# Designing a Minibinder for a Burkholderiales Helix-Turn-Helix Protein

The target is a helix-turn-helix protein from Burkholderiales, possibly just one domain of it.

Target sequence: MDAALAKAIFWVSHEDKVLTPRQRKVVNLLLDAGPNGFEGGMNTRKYESVGSTSRATASRELIELEDMGLLCKVGGGRSTRYYLNIPGWGPADQASSDTPFHDG

Starting design, an 86-residue minibinder: SFPEYFNYEGLNAEEAASMRQLADELRDEMKRILRGGSKREQIRRGKEAFIRISERGRREGLLSDRVLEKLLELLHRFRREVRASA

The two are predicted to dock like this:
């Protein structure tokens, strides 16, 4: 699904969610990047840079986006990454190279 | 009541034809949705219909970005109609 349609559907699905302007900007950047556009996913450092904000604010805003269902969290601790909650847009880098066909 | 007319402004001839086809389908589904159910259910079903019709329209080459914007306007009008029905 192309970026424009995915973006429209995403916002239609989440129109009841209240985001800060920074959160909306970052989510739109992820949408515009496409399903394979953000290698390694979004993390606090990337969010700080893109959103021009502090680490504490970036961490809080990412957690809020996940709690609202806009992002999915992958990994833990220092390896925590966030992806848009769109089918097929998850850890696409891992999926393209290792979604190992769910073989046990 | 739910509008009978669609906004064709800015659309070329091919887009206008696609708009009529997709918007007629969406409007007909929205009319069916308004016949019953809670407001929350009506809003949910309206969003689902919009998504389904838009995805199919894009796969079939009927949905330009401008037509998509017009269908979004129709969904927003539908949502307002659901809220006003109280």
């Amino acid at each position: 699904m192309d970026a424009a349609l995915a973006k429209a559907i995403f916002w239609v699905s989440h129109e009841d969610k209240v985001l800060t302007p920074r959160q909306r900007k970052v989510v739109n950047l992820l949408l515009d990047a496409g399903p394979n556009g953000f290698e390694g996913g979004m993390n606090t450092r990337k969010y700080e840079s893109v959103g021009s904000t502090s680490r504490a604010t970036a961490s809080r805003e990412l957690i809020e986006l996940e709690d609202m269902g806009l992002l999915c969290k992958v990994g833990g601790g220092r390896s925590t990454r966030y992806y848009l909650n769109i089918p097929g847009w998850g850890p696409a880098d891992q999926a393209s190279s290792d979604t190992p066909f769910h073989d046990g | 009541s739910f509008p009978e007319y669609f906004n064709y402004e800015g659309l070329n001839a091919e887009e206008a034809a696609s708009m009529r086809q997709l918007a007629d389908e969406l409007r007909d589904e929205m009319k069916r949705i308004l016949r019953g159910g809670s407001k929350r259910e009506q809003i949910r079903r309206g969003k689902e219909a919009f998504i389904r019709i838009s995805e199919r329209g894009r796969r079939e080459g009927l949905l330009s970005d401008r037509v998509l914007e017009k269908l979004l306007e129709l969904l927003h009008r539908f949502r307002r109609e659901v809220r006003a029905s109280a």

The site lies at the target's N-terminus. Target residues A4, L5, A8, I9, V12 and S13 form a largely nonpolar helical face, flanked by M1, D2, E15 and D16 in loops. The binder meets it with helices 2 and 3.

All structures and outcomes here are computed by structure prediction, not measured. Each variant alters the binder and is compared with the working design, the best one so far.

## 1. F50V/H76I

Problem: Is F50V/H76I predicted to weaken binding?

Solution: Yes, greatly, and the starting sequence remains the working design. Binder F50 rests against target V12, while binder H76 only grazes target E15. The variant cannot be placed reliably on the target. Shrinking a ring to valine may leave a hollow over V12, but either change could be responsible.

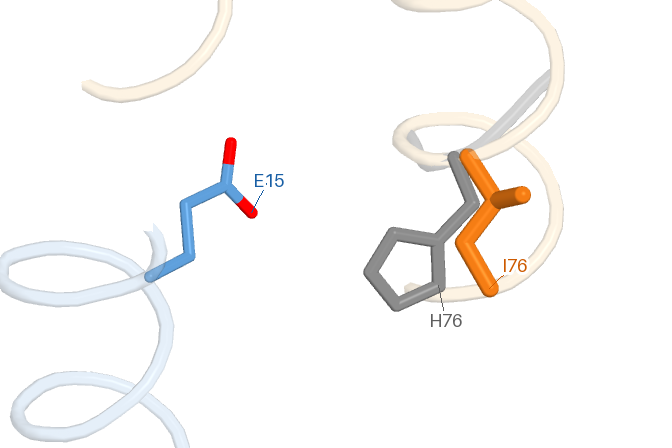
H76I near target E15, with the variant laid onto the earlier pose; close-ups show the old side chain gray, the new one orange and target residues blue. Here and below, any dashes link polar atoms that lie close in one sampled model; only those that persist from model to model count as bonds in the text.

## 2. R66K

Problem: Should R66K be considered a predicted gain-of-binding variant?

Solution: No, it is about neutral and is not kept. Neither arginine nor lysine at this helix 3 position makes lasting contact with the target, and the positive charge is conserved.

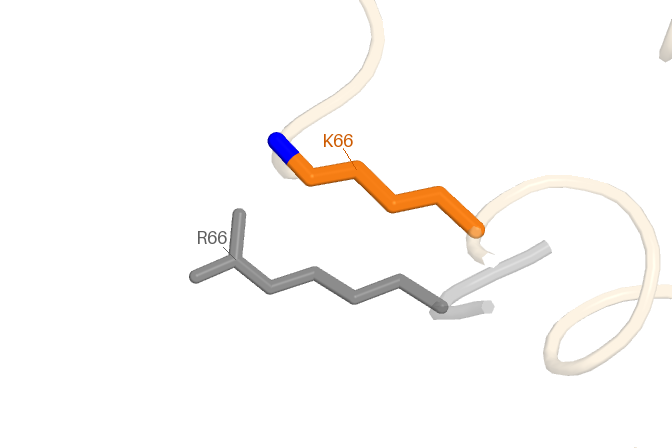
R66K, with no target residue close enough to be drawn.

## 3. S54L/R58I

Problem: Does S54L/R58I sacrifice modelled binding strength?

Solution: Yes, a great deal, so both changes are dropped. On binder helix 2, S54 brushes target L5, while R58 lies against L5 and forms a salt bridge with target D2. The variant has no dependable pose. Isoleucine cannot make that bridge, and leucine may crowd L5, but the two effects cannot be separated.

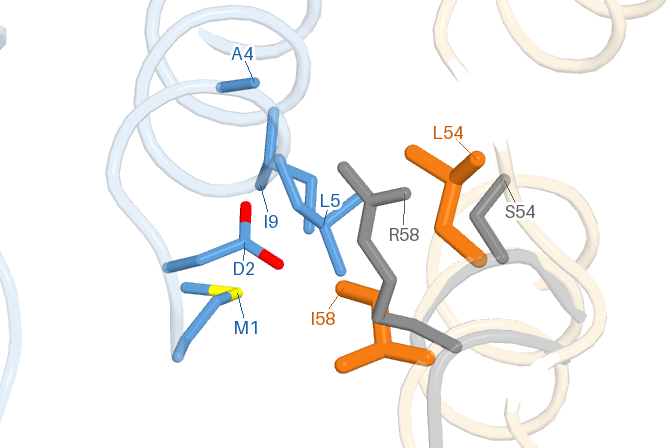
S54L/R58I laid onto the earlier pose, near target M1, D2, A4, L5 and I9.

## 4. R79I

Problem: Would R79I be expected to compromise the binder's hold?

Solution: Unlikely; the predicted hold tightens, and R79I enters the working design. R79, on binder helix 3, lies against target E15 and forms a salt bridge with it, whereas I79 makes no consistent target contact. These contacts do not explain the gain. One possibility is that E15 does as well with another partner, since binder K47 bridges to it in the new design.

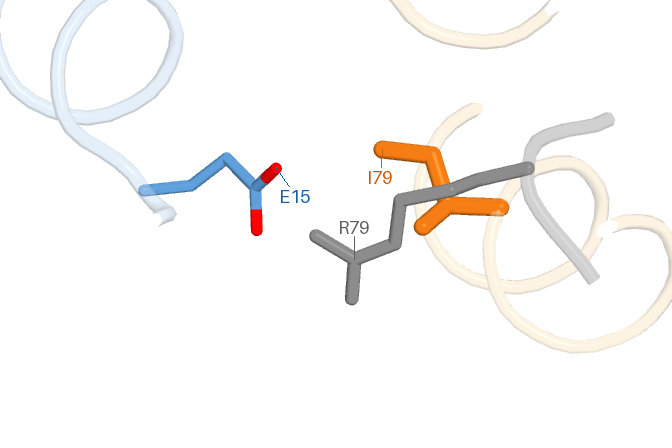
R79I beside target E15.

## 5. L68F

Problem: Does L68F make this a weaker binder in the model?

Solution: Yes, far weaker, and L68 stays. This helix 3 leucine nestles against target L5 and A8; with phenylalanine, the binder's placement becomes uncertain. Both side chains are hydrophobic, so the likely difficulty is fitting a larger, rigid ring where a branched chain sits.

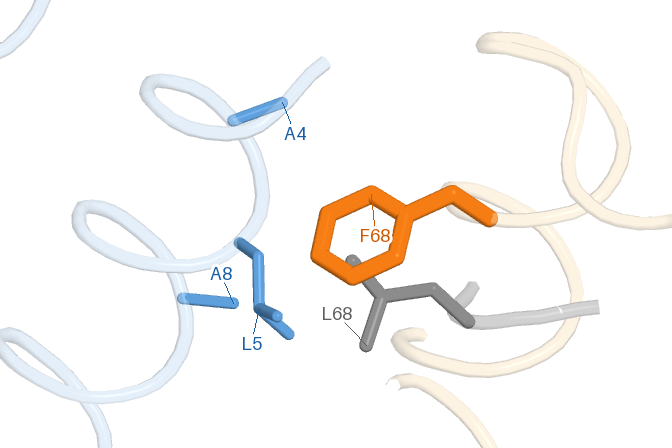
L68F among target A4, L5 and A8.

## 6. L68Y

Problem: Should we expect L68Y to gain binding?

Solution: No, it is predicted to lose heavily and is discarded. Leucine's contacts with target L5 and A8 again give way to an unresolved pose. Tyrosine brings a similar ring plus a hydroxyl, which supports the inference that aromatic bulk fits poorly here.

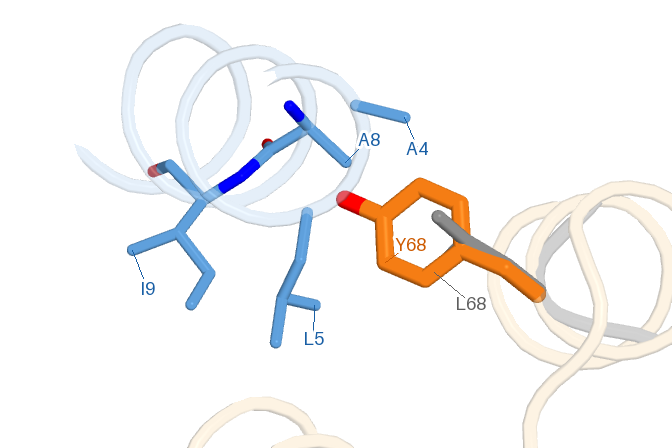
L68Y laid onto the earlier pose, near target A4, L5, A8 and I9.

## 7. E55L

Problem: Does E55L sacrifice predicted binding strength?

Solution: No, strength is roughly preserved, and the working design keeps E55. This helix 2 glutamate leans on target I9; leucine does the same and also reaches target M1. The carbon portion of either side chain seems sufficient for I9, and touching the target's terminus brings no evident benefit.

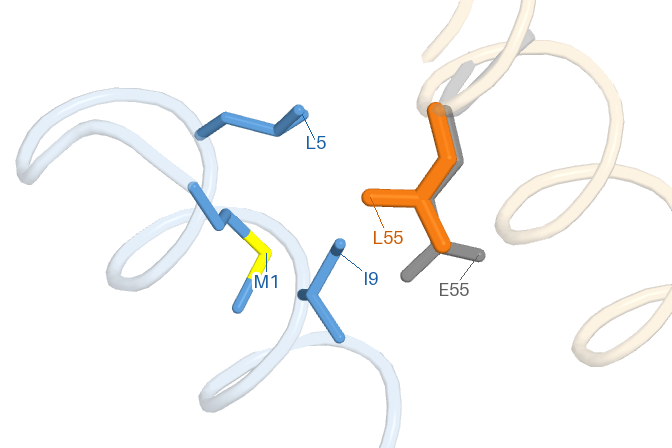
E55L with target M1, L5 and I9.

## 8. K47Y

Problem: Would K47Y likely compromise the modelled hold?

Solution: Yes, severely, so it is set aside. K47, on binder helix 2, runs along target V12 and E15 and forms a salt bridge with E15. With tyrosine, no convincing pose emerges. Lysine offers a flexible carbon chain with a positive tip, and a stiff, neutral ring probably replaces it poorly.

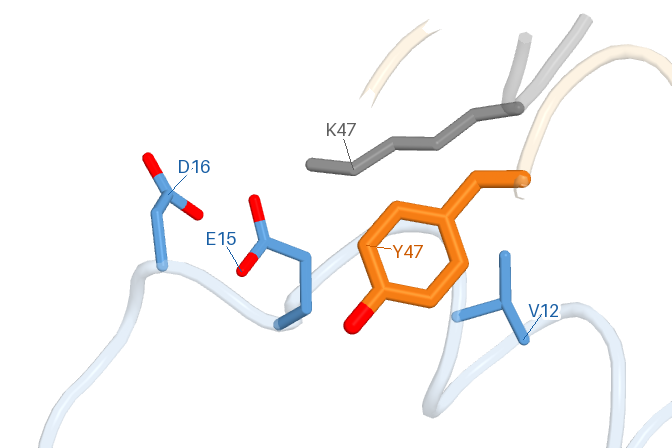
K47Y near target V12, E15 and D16.

## 9. K47E

Problem: Is K47E computed to make this a weaker binder?

Solution: Yes, much weaker, and lysine is retained. In place of the contacts with target V12 and E15, we get no trustworthy placement. Glutamate is flexible but shorter, and it puts negative charge near target E15 and D16, plausibly turning attraction into repulsion.

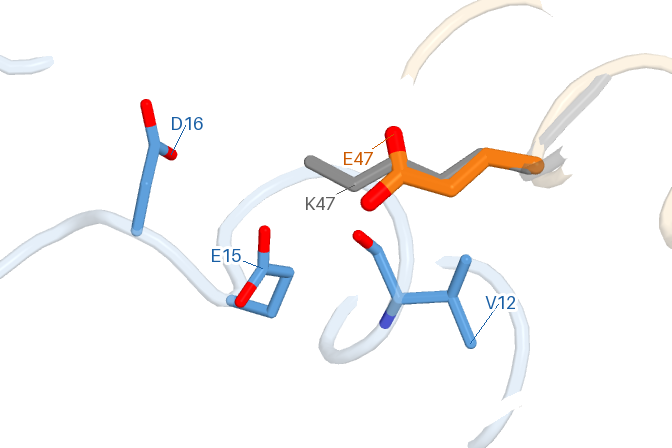
K47E laid onto the earlier pose, near target V12, E15 and D16.

## 10. S54A/L75F

Problem: Should S54A/L75F be considered a gain-of-binding variant in the model?

Solution: Yes, it gains predicted binding, and both changes join R79I in the working design. Binder A54 skims target L5, as serine did. On helix 3, L75 contacts target V12, while F75 covers both V12 and E15.

Elsewhere, binder K47 gives up its salt bridge with E15, settles against target S13 and hydrogen-bonds to the S13 backbone. Binder L72 regains its starting contact with target A8. The ring's wider coverage is a plausible reason for the gain, but neither change is tested alone.

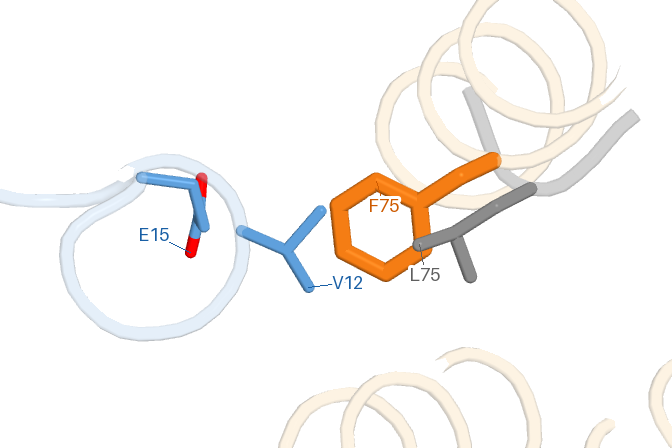
L75F beside target V12 and E15.

## 11. K47N/D65V

Problem: Is K47N/D65V expected to sacrifice binding strength?

Solution: Yes, by a wide margin, and neither change is kept. Binder K47 spans target V12, S13 and E15. The shorter N47 retains only V12, and its hydrogen bond goes to the backbone of V12 instead of S13. On helix 3, D65 grazes target A4, whereas V65 contacts target M1.

Binder I51, L63 and L68 pick up target V12, M1 and A4, respectively, while binder F75 loses E15. Losing hold around E15 may outweigh those additions, though we cannot assign the loss to one change.

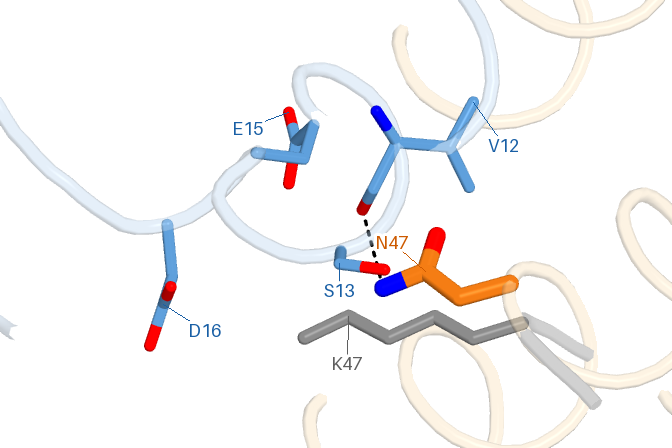
K47N near target V12, S13, E15 and D16.

## 12. K47I/F50L

Problem: Would K47I/F50L compromise the predicted hold?

Solution: Yes, badly, and the working design stands. The binder adopts a different pose. Its I47 meets target I9, S13 and P87, without lysine's contacts to V12 and E15 or its backbone hydrogen bond. Binder L50 lies against target I9, whereas F50 lies against V12. Together, these changes seem to remove what positions helix 2 over V12.

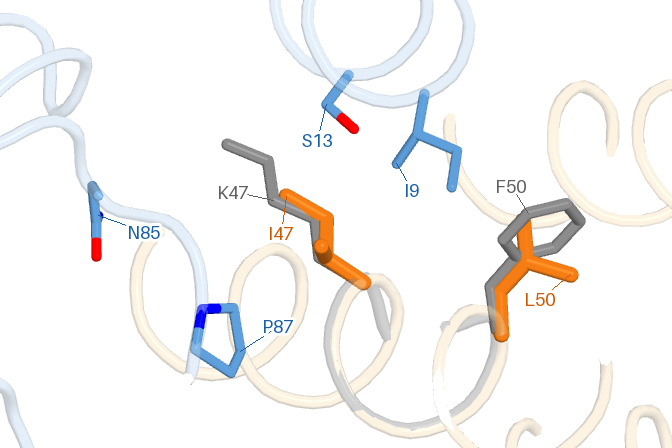
K47I/F50L with the old binder laid onto the new pose, near target I9, S13, N85 and P87.

## 13. D65H

Problem: Does D65H make this a weaker binder, as modelled?

Solution: No, binding is essentially unchanged, and D65 stays. Histidine trades aspartate's glancing contact with target A4 for one with M1. Binder L63 also reaches target M1 and L5, and binder L68 reaches A4. As with E55L, extra contact around the target's terminus appears to add little.

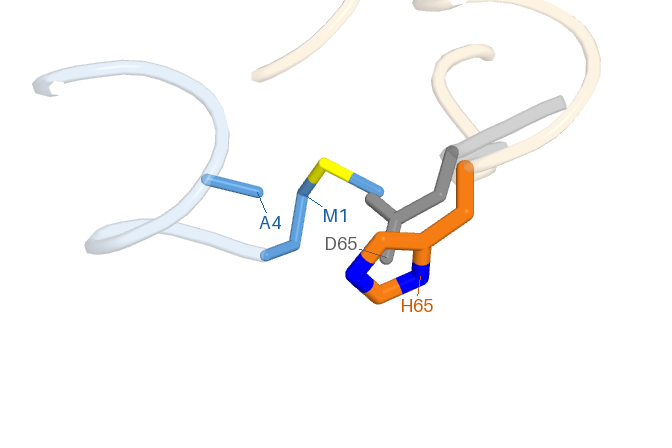
D65H near target M1 and A4.

## 14. K47W

Problem: Should K47W count as a predicted gain of binding?

Solution: No, it brings a large loss and is dropped. Lysine's contacts with target V12, S13 and E15 give way to an ill-defined pose. Tryptophan can donate a hydrogen bond, but it is bulky and uncharged. Every replacement tried here suggests that lysine's combination of reach, slenderness and charge matters.

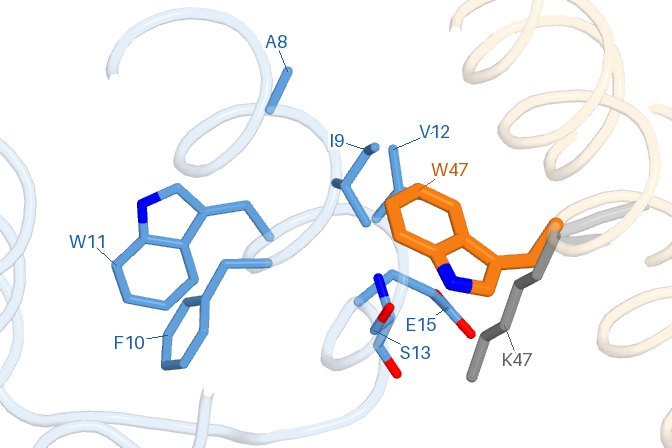
K47W laid onto the earlier pose, near target A8, I9, F10, W11, V12, S13 and E15.

## 15. F50W

Problem: Does F50W sacrifice computed binding strength?

Solution: No, strength stays about level, and F50 is kept. The larger ring retains target V12 and extends to A8 and I9. Binder I51 adds V12, and binder L63 adds target M1 and L5. There seems to be room for either aromatic residue, although the broader contact yields no clear advantage.

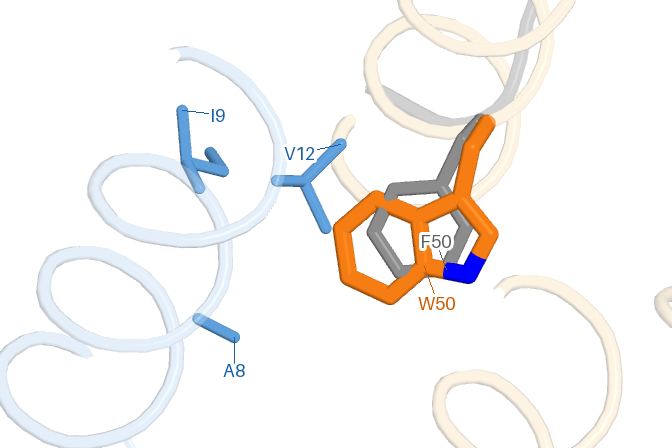
F50W against target A8, I9 and V12.

## 16. A54E

Problem: Would A54E be expected to compromise the hold on the target?

Solution: Yes, the predicted hold suffers greatly, so A54 remains. Alanine sits at the edge of target L5, and glutamate leaves the binder without a settled pose. A longer, charged side chain probably fits poorly beside this nonpolar residue. The earlier S54L/R58I result is also consistent with limited room.

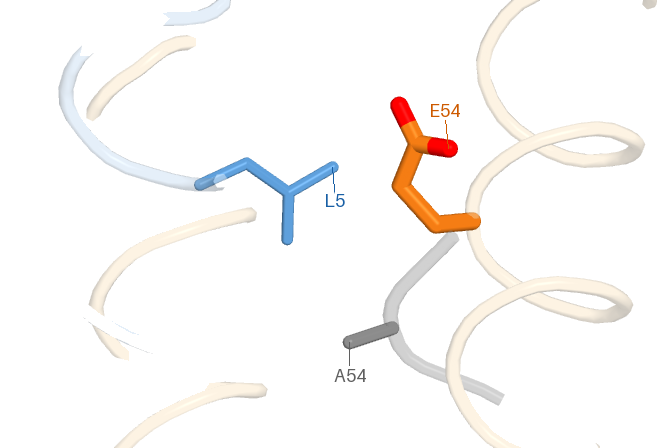
A54E beside target L5.

## 17. L72W

Problem: Is L72W predicted to make this a weaker binder?

Solution: Yes, weaker, and it is not carried forward. L72, on binder helix 3, rests on target A8. Tryptophan keeps that contact, hydrogen-bonds to the A8 backbone and reaches target W11. These added contacts do not explain the loss; perhaps accommodating the large ring disturbs the fit between the helices.

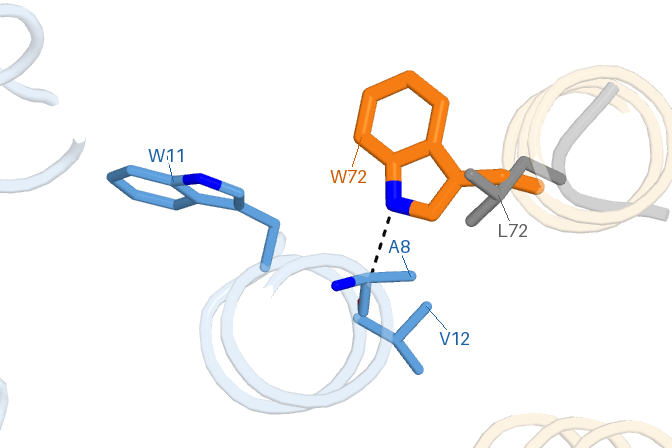
L72W with target A8, W11 and V12.

## 18. L68E

Problem: Should L68E be considered a gain-of-binding variant in the prediction?

Solution: No, it loses a great deal, and L68 is retained. Leucine fits against target L5 and A8, while glutamate yields no credible pose. Burying a charge against those nonpolar residues is probably costly. With the aromatic variants, this suggests that the position needs both the right shape and hydrophobicity.

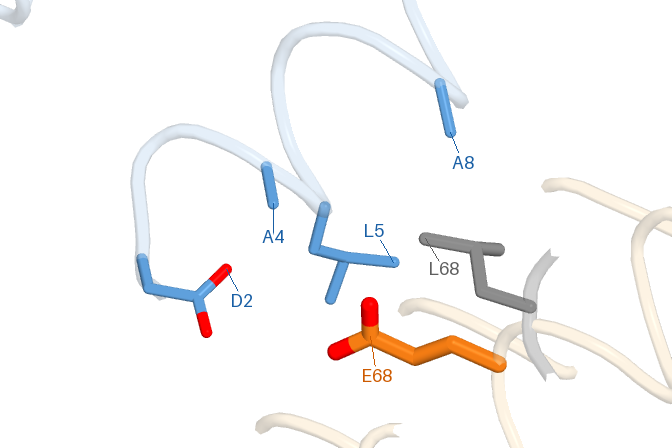
L68E near target D2, A4, L5 and A8.

## What this target wants from a binder

The best design overall is S54A/L75F/R79I. It has a confidently modelled interface and is predicted to bind far better than the starting design.

Final sequence: SFPEYFNYEGLNAEEAASMRQLADELRDEMKRILRGGSKREQIRRGKEAFIRIAERGRREGLLSDRVLEKLLELFHRFIREVRASA

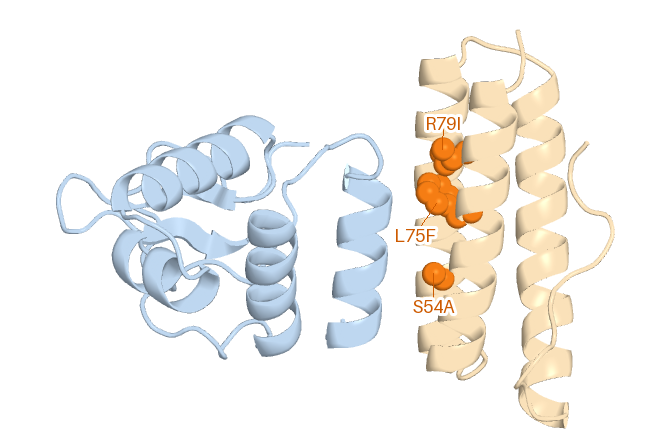
The final complex, with the target pale blue, the binder pale orange and the side chains that differ from the start as orange spheres.

The predictions favor a closely fitted hydrophobic core along the target helix. Binder L68 covers target L5 and A8, L72 covers A8, and I51 and E55 meet I9, with leucine also acceptable at 55. Over target V12, they favor phenylalanine or tryptophan at binder position 50, and F75 accompanied by a small A54 beside target L5.

At the edges, the predictions favor keeping binder K47, which spans target V12, S13 and E15 and hydrogen-bonds to the S13 backbone. Binder R58 forms a salt bridge with target D2, though it is never tested alone. Isoleucine is preferred to arginine at binder position 79; in the final model it touches target E15, while binder R83 supplies the salt bridge.

The predictions argue against replacing binder K47, placing phenylalanine, tyrosine or glutamate at 68, glutamate at 54, or tryptophan at 72. Extra contacts with target M1 offer little, and fit appears to matter more than how much of the target a side chain reaches.